The target is the ribosome assembly RNA-binding protein YhbY, from Pseudomonadota: MDMNTKQIKHLKSLGHKLNPIVTVGQHGMKESINNELEIALDYHQLVKLKVSVGDRDARDALVQQIVETHKVLLVQRVGNIALLYRKNKNKPSVFEVSV

The starting binder is a nanobody: EVQLVESGGGVVQPGGSLRLSCAASGFIFRGTVLYWYRQAAGIERELIASILGDGYIYYVDSVKGRFTISRDNSENTMYLQMNSLRAEDTGLYYCAKSARTRFSDVVYYRNLKKVWGQGTLVTVSS

Computed backbone of the complex, before any changes:
Amino acid sequence: MDMNTKQIKHLKSLGHKLNPIVTVGQHGMKESINNELEIALDYHQLVKLKVSVGDRDARDALVQQIVETHKVLLVQRVGNIALLYRKNKNKPSVFEVSV
Amino acid sequence: EVQLVESGGGVVQPGGSLRLSCAASGFIFRGTVLYWYRQAAGIERELIASILGDGYIYYVDSVKGRFTISRDNSENTMYLQMNSLRAEDTGLYYCAKSARTRFSDVVYYRNLKKVWGQGTLVTVSS
């Protein structure tokens, strides 16, 4: 599923006000953190993740694994922060403009 | 040149076990995200397990508790131990690595490029 430029810009705008709600610390990904991330993605659809592991190469590798295994869109990377999006079909779209 | 060569496939009865190997060369093995995928006839390849480093392991629900992914960095080899095999596990099993280690732009998971092995066939039938 490819998103257009307007949709991506909208997700980044929504993400600016978010605080990281999942942190992967020096001990890396564990089952509890994987489960925490899945719950957050299902509930919020747009999630800020803080990745506080090793050097840049280690952080990039972990983000790559997360994107693949959780089947998410990586919207933005800034420092140790990754903004992740995954639509939950059982929830309203984050793009929906209600009247 | 990056090479991934799978082995250990074969024919086994339901409830049986197989151990797959993925021999790797041409890249720095220790720091690379590695994957096992499988493909049944008429279905797209599906991710079944992933390993990064010594403890960053992920399984899809359908294989949890039956399959174990591991790696031996001294032998540049990844393994998949498959226990309690079922007919639904029949398929072509691929190992893979990411072709990229850095993200600079918007990335959808289906657009992550991977380097694939040629696959090893697993058939579970009585």

The site centres on the target's helix from Arg56 to Thr69 and the following loop and strand, through Arg77. All structures and outcomes here are computed predictions; nothing has been measured. Numbering is sequential along each chain, and residues belong to the binder unless marked as the target's. Each step mutates the reference, the best design so far.

## Step 1: positions 103 and 108

In CDR3, Phe103 lies against target Val63, Gln64 and Leu74, and Tyr108 against target Met1 and Leu73. What do p.Phe103Ile and p.Tyr108Ser do?

The pair comes out ahead in the prediction and becomes the reference. Ile103 keeps the ring's partners and adds a backbone hydrogen bond to target Arg77, while Ser108 only grazes the surface. Neither ring appears necessary.

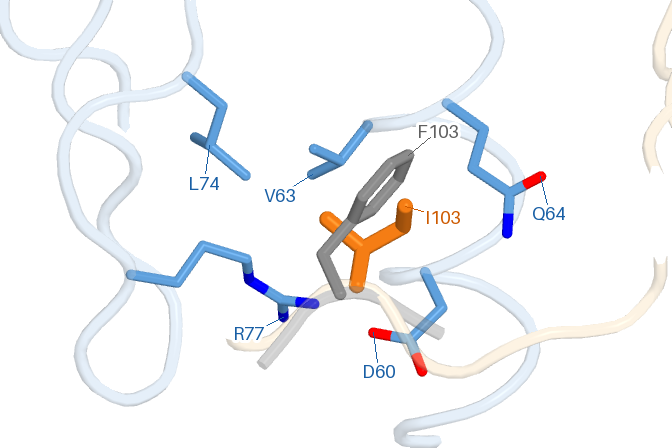
The p.Phe103Ile mutation (old side chain gray, new orange) with target Val63, Gln64, Leu74 and Arg77 (blue). Only one of the repeated predictions is pictured each time, with dashes for its possible hydrogen bonds; the text follows the consensus of the predictions, so the two can differ.

## Step 2: positions 56 and 57

In CDR2, Tyr56 touches target Gly28, Met29 and Leu62 and hydrogen-bonds to target Gly25 and Gln65; Ile57's backbone bonds to target Asn34. How do p.Tyr56Arg and p.Ile57Leu fare?

They score far below the reference. Arg56 retains only target Gly28, and Leu57 loses the hydrogen bond. Arginine probably replaces the ring poorly on this partly nonpolar patch.

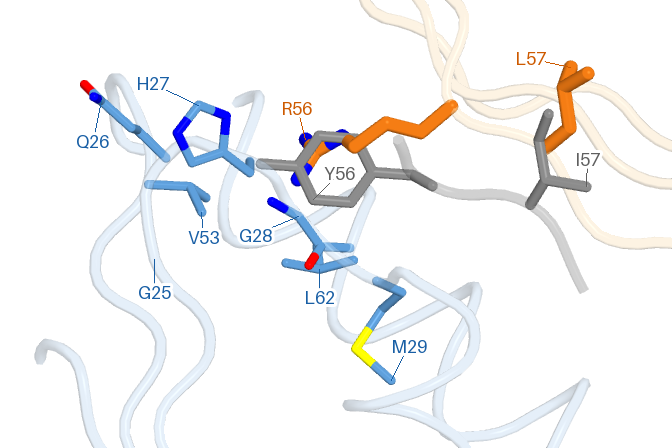
Mutations p.Tyr56Arg and p.Ile57Leu with target Gly25, Gly28, Met29 and Leu62.

## Step 3: positions 99 and 106

In CDR3, Ala99 skims target Gln64 and Val106 rests on target Ile8. What follows from p.Ala99Lys and p.Val106Ile?

The change is expected to hurt. Ile106 keeps its partner and adds a backbone bond to target Leu74, but Lys99 finds no lasting contact. The contacts leave the decline unexplained.

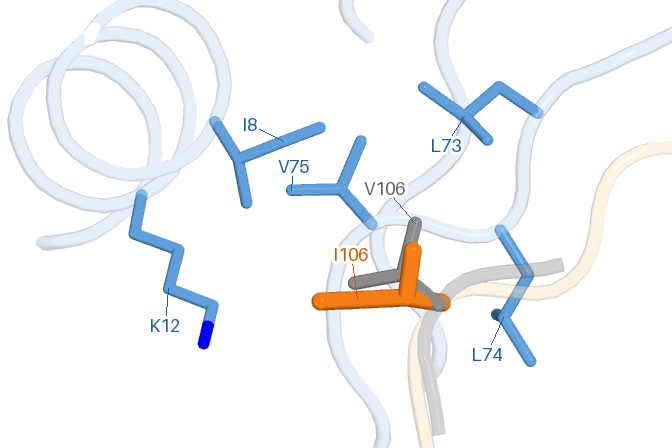
Mutation p.Val106Ile with target Ile8, Leu73 and Leu74.

## Step 4: positions 33 and 52

CDR1's Val33 meets target Ala61 and Gln65, and CDR2's Leu52 meets target Ala61 and Leu62. How does the helix receive the bulkier p.Val33Met and p.Leu52Tyr?

The variant falls behind in the prediction. Met33 adds target Leu62 and Tyr52 hydrogen-bonds to target Thr69, but Gly55 and Tyr56 lose bonds to target Met29 and Gly25. The extra bulk may displace CDR2.

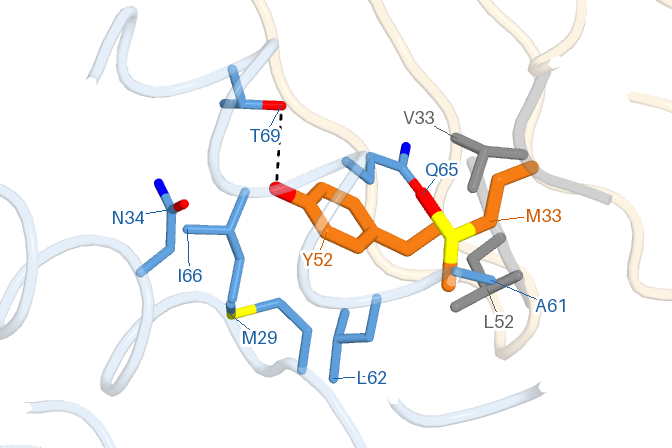
Mutations p.Leu52Tyr and p.Val33Met with target Ala61, Leu62, Gln65 and Thr69.

## Step 5: positions 50 and 102

CDR2's Ser50 hydrogen-bonds to target Gln65, and CDR3's Arg102 forms salt bridges with target Asp57 and Asp60 beside the target's like-charged Arg56. What happens with p.Ser50Thr and p.Arg102Asn?

The design scores far below the reference, and its position on the target is too uncertain to assign contacts. Losing the salt bridges is a plausible cause, though threonine's branch could contribute.

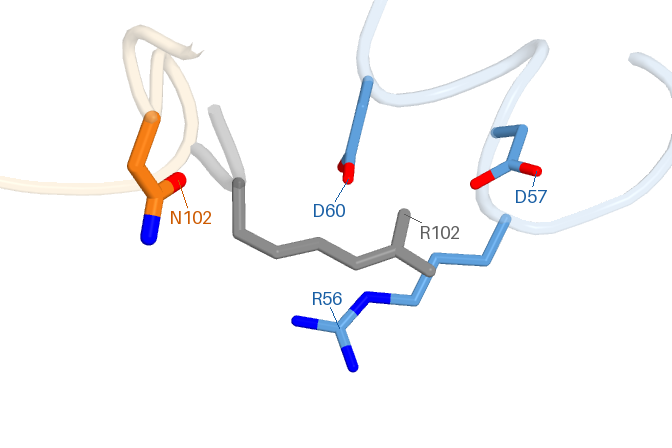
Mutation p.Arg102Asn, overlaid on the reference's pose, with target Arg56, Asp57 and Asp60.

## Step 6: positions 107 and 109

CDR3's Val107 and Tyr109 pair their backbones with target Leu74 and Val72, their side chains covering target Leu74, Val67 and Lys71. What comes of p.Val107Lys and p.Tyr109Leu?

They come out behind in the prediction. Lys107 has no stable partner, Leu109 moves to target Leu74, and both backbone bonds vanish, suggesting that the loop slips along the strand.

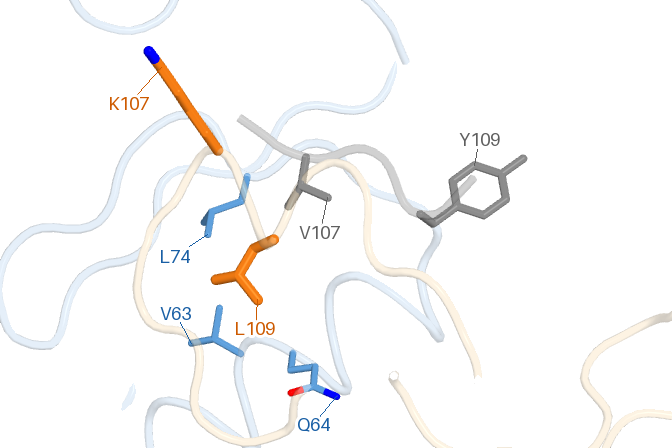
Mutations p.Tyr109Leu and p.Val107Lys, the old binder overlaid on the new pose, with target Val63, Gln64 and Leu74.

## Step 7: positions 31 and 58

CDR1's Gly31 hardly reaches target Ala61, while CDR2's Tyr58 leans on target Thr69. Where do p.Gly31Tyr and p.Tyr58Trp land?

They score above the reference and are carried forward. Tyr31 reaches target Asp57, Trp58 keeps target Thr69, and Val33, Ser50 and Leu52 gain helix contacts. Broader helix coverage may outweigh contacts lost around target Gly28.

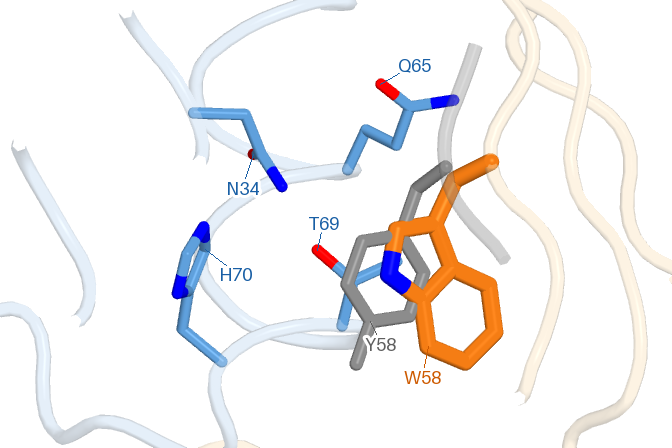
Mutation p.Tyr58Trp with target Asn34, Gln65 and Thr69.

## Step 8: positions 58 and 108

Trp58 sits on target Thr69, and Ser108 brushes the surface around target Leu73. What is the effect of p.Trp58Asn and p.Ser108Trp?

Together they are expected to hurt. Asn58 adds a hydrogen bond to target Asn34 and Trp108 reaches target Met1 and Leu73, but Val33, Leu47 and Ser50 lose helix contacts. Peripheral gains apparently cannot repay looser central packing.

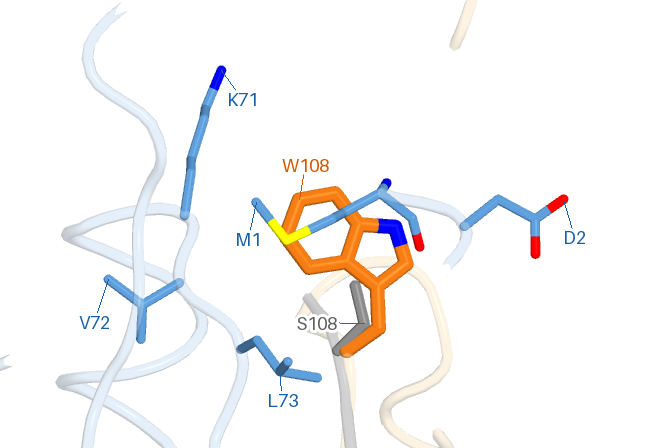
Mutation p.Ser108Trp with target Met1, Asp2 and Leu73.

## Step 9: positions 104 and 114

In CDR3, Ser104 grazes target Arg77 and Lys114 forms a salt bridge with target Glu68. How do p.Ser104Tyr and p.Lys114Tyr compare?

The prediction puts them behind. Tyr104 makes little contact, and Tyr114 offers target Glu68 a neutral hydrogen bond, probably a poor substitute for charge pairing.

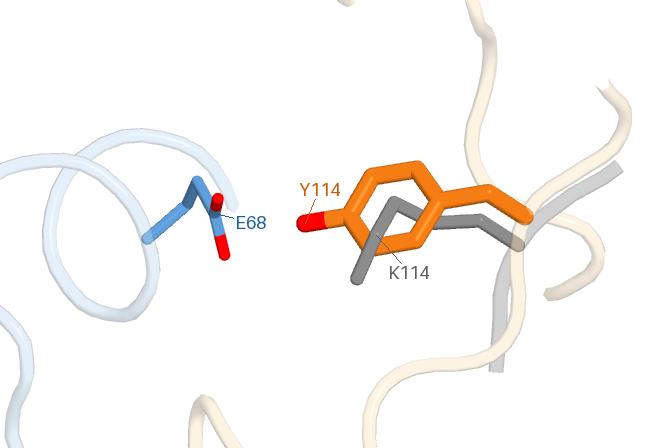
Mutation p.Lys114Tyr with target Glu68.

## Step 10: positions 102 and 114

Arg102 pairs with target Asp57 and Asp60, and Lys114 with target Glu68. What results from p.Arg102Trp and p.Lys114Asp?

This variant comes out far behind, with no reliable predicted placement. Removing both positive charges and putting an acid near target Glu68 likely explains it, in keeping with steps 5 and 9.

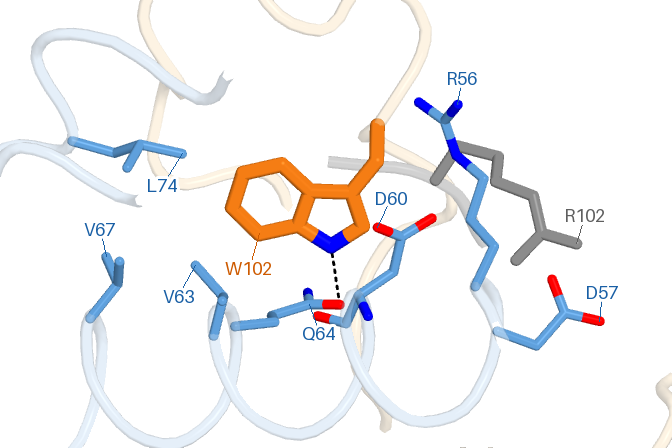
Mutation p.Arg102Trp with target Arg56, Asp57 and Asp60.

## Step 11: positions 98 and 104

Ser98 hydrogen-bonds to target Gln64, and Ser104 lightly touches target Arg77. How does CDR3 take p.Ser98Pro and p.Ser104Pro?

The prolines are expected to help, and both join the reference. Pro98 rests against target Gln64, Pro104 skims target Leu74, and Ile103 gains a backbone bond to target Asp60. Proline restricts backbone motion and may hold the loop in a suitable shape.

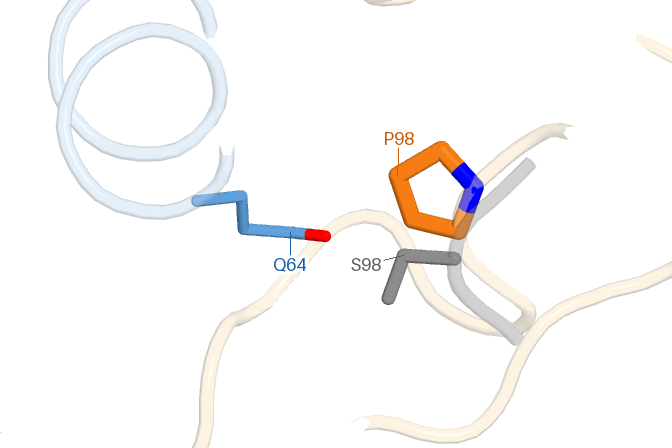
Mutation p.Ser98Pro with target Gln64.

## Step 12: positions 50 and 109

Ser50 hydrogen-bonds to target Gln65, while Tyr109 lies across target Val67, Lys71 and Val72. What do p.Ser50Ile and p.Tyr109Arg bring?

The result scores far below the reference. Ile50 touches target Gln65 without the hydrogen bond. Arg109 gains a salt bridge to target Glu68 but loses the backbone bond to target Val72 and sits near the target's positive Lys71. Lost bonds and repulsion probably outweigh the bridge.

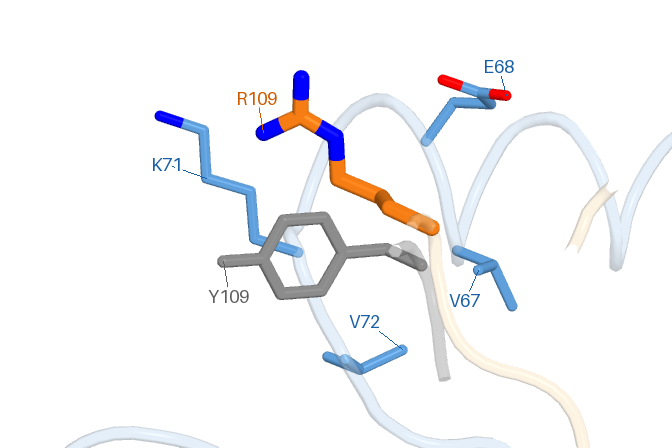
Mutation p.Tyr109Arg with target Val67, Glu68, Lys71 and Val72.

## Step 13: positions 98 and 100

Pro98 contacts target Gln64, to which the backbone of CDR3's Arg100 hydrogen-bonds. What about p.Pro98Ser and p.Arg100Lys?

The prediction is about level, so the reference stays. Both new residues only brush target Gln64, while Tyr31 gains contacts around target Asp57 that may compensate. Proline at 98 seems dispensable here.

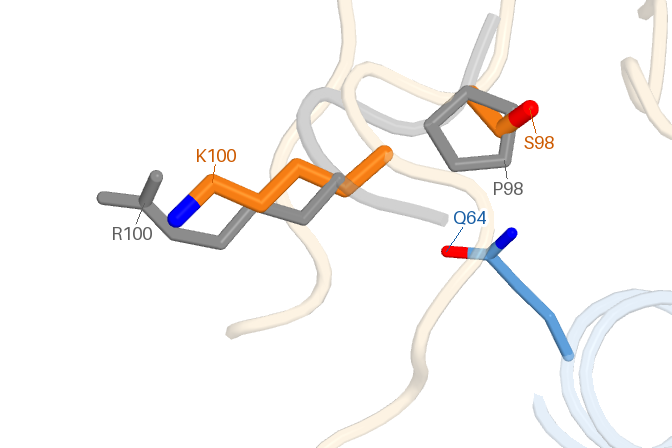
Mutations p.Pro98Ser and p.Arg100Lys with target Gln64.

## Step 14: positions 107 and 108

Val107 holds target Leu74 through backbone and side chain, whereas Ser108 makes only glancing contact nearby. Where do p.Val107Asp and p.Ser108Ile lead?

They score below the reference. Asp107 disengages, and Ile108 takes up target Leu74, Gln76 and Arg77. As in step 6, a charge at 107 seems ill suited to facing leucine.

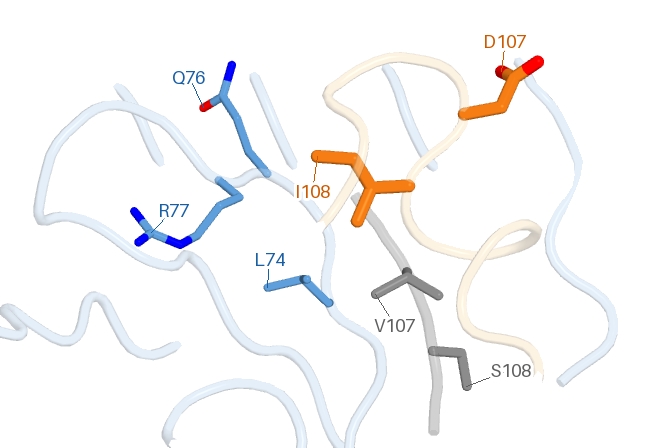
Mutations p.Ser108Ile and p.Val107Asp, the old binder overlaid on the new pose, with target Leu74, Gln76 and Arg77.

## Step 15: positions 103 and 104

Ile103 nestles among target Asp60, Val63, Gln64 and Leu74, and Pro104 skims that leucine. How do p.Ile103Leu and p.Pro104Gly perform?

They are expected to hurt greatly. Leu103 keeps most partners, while Arg102 and Lys114 lose some packing. These modest changes hardly explain the drop; glycine may make the loop too flexible.

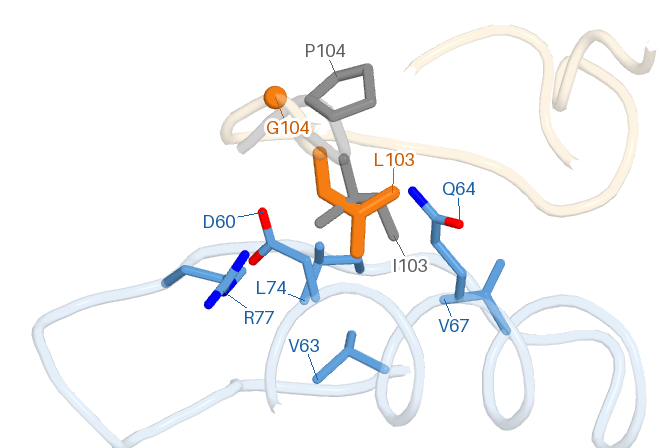
Mutations p.Ile103Leu and p.Pro104Gly with target Asp60, Val63, Gln64 and Leu74.

## Step 16: positions 103 and 104 again

With Ile103 spanning the target's helix and strand, and Pro104 beside target Leu74, what do p.Ile103Val and p.Pro104Leu do?

They come out behind in the prediction. Val103 loses target Val63 and Leu74, and Leu104 makes little contact. Valine is probably too short, and losing proline may also matter.

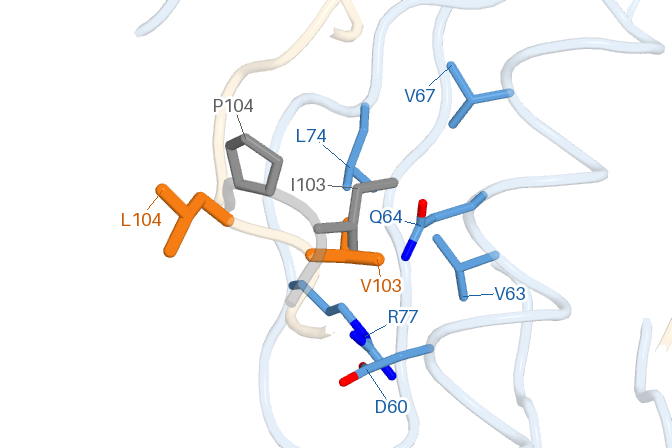
Mutations p.Ile103Val and p.Pro104Leu with target Asp60, Val63, Gln64 and Leu74.

## What the predictions favor

The best design overall is that of step 11, which scores far above the start. It carries p.Gly31Tyr, p.Tyr58Trp, p.Ser98Pro, p.Phe103Ile, p.Ser104Pro and p.Tyr108Ser, and its interface is confidently predicted.

Its sequence is: EVQLVESGGGVVQPGGSLRLSCAASGFIFRYTVLYWYRQAAGIERELIASILGDGYIWYVDSVKGRFTISRDNSENTMYLQMNSLRAEDTGLYYCAKPARTRIPDVVSYRNLKKVWGQGTLVTVSS

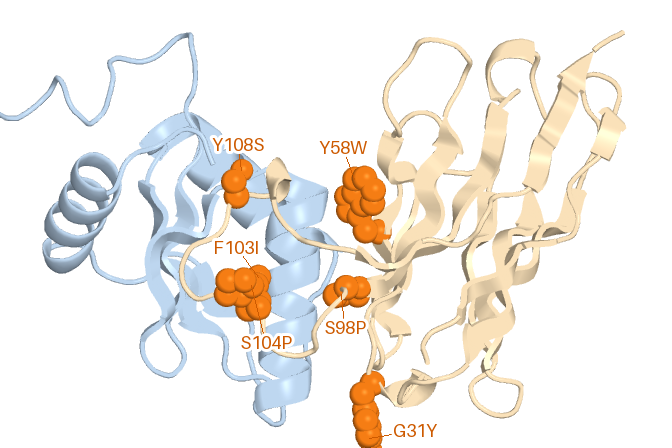
The final complex, target pale blue and binder pale orange, with side chains that differ from the start as orange spheres.

Because mutations come in pairs, individual preferences remain inferences. Along the target's helix, the predictions favor positive charges facing its acids: Arg102 for target Asp57 and Asp60, and Lys114 for target Glu68. They also favor a small hydrogen-bonding serine at 50, modest nonpolar side chains at 33 and 52, and aromatic rings at 56 and 58.

Toward the target's strand, they favor Ile103 reaching target Val63 and Leu74, proline at 104, and nonpolar Val107 and aromatic Tyr109 with their backbone pairing intact. Position 108 can stay small. They disfavor charges at 56, 107 and 109, loss of positive charge at 102 or 114, and new peripheral contacts that come at the expense of helix packing or backbone pairing.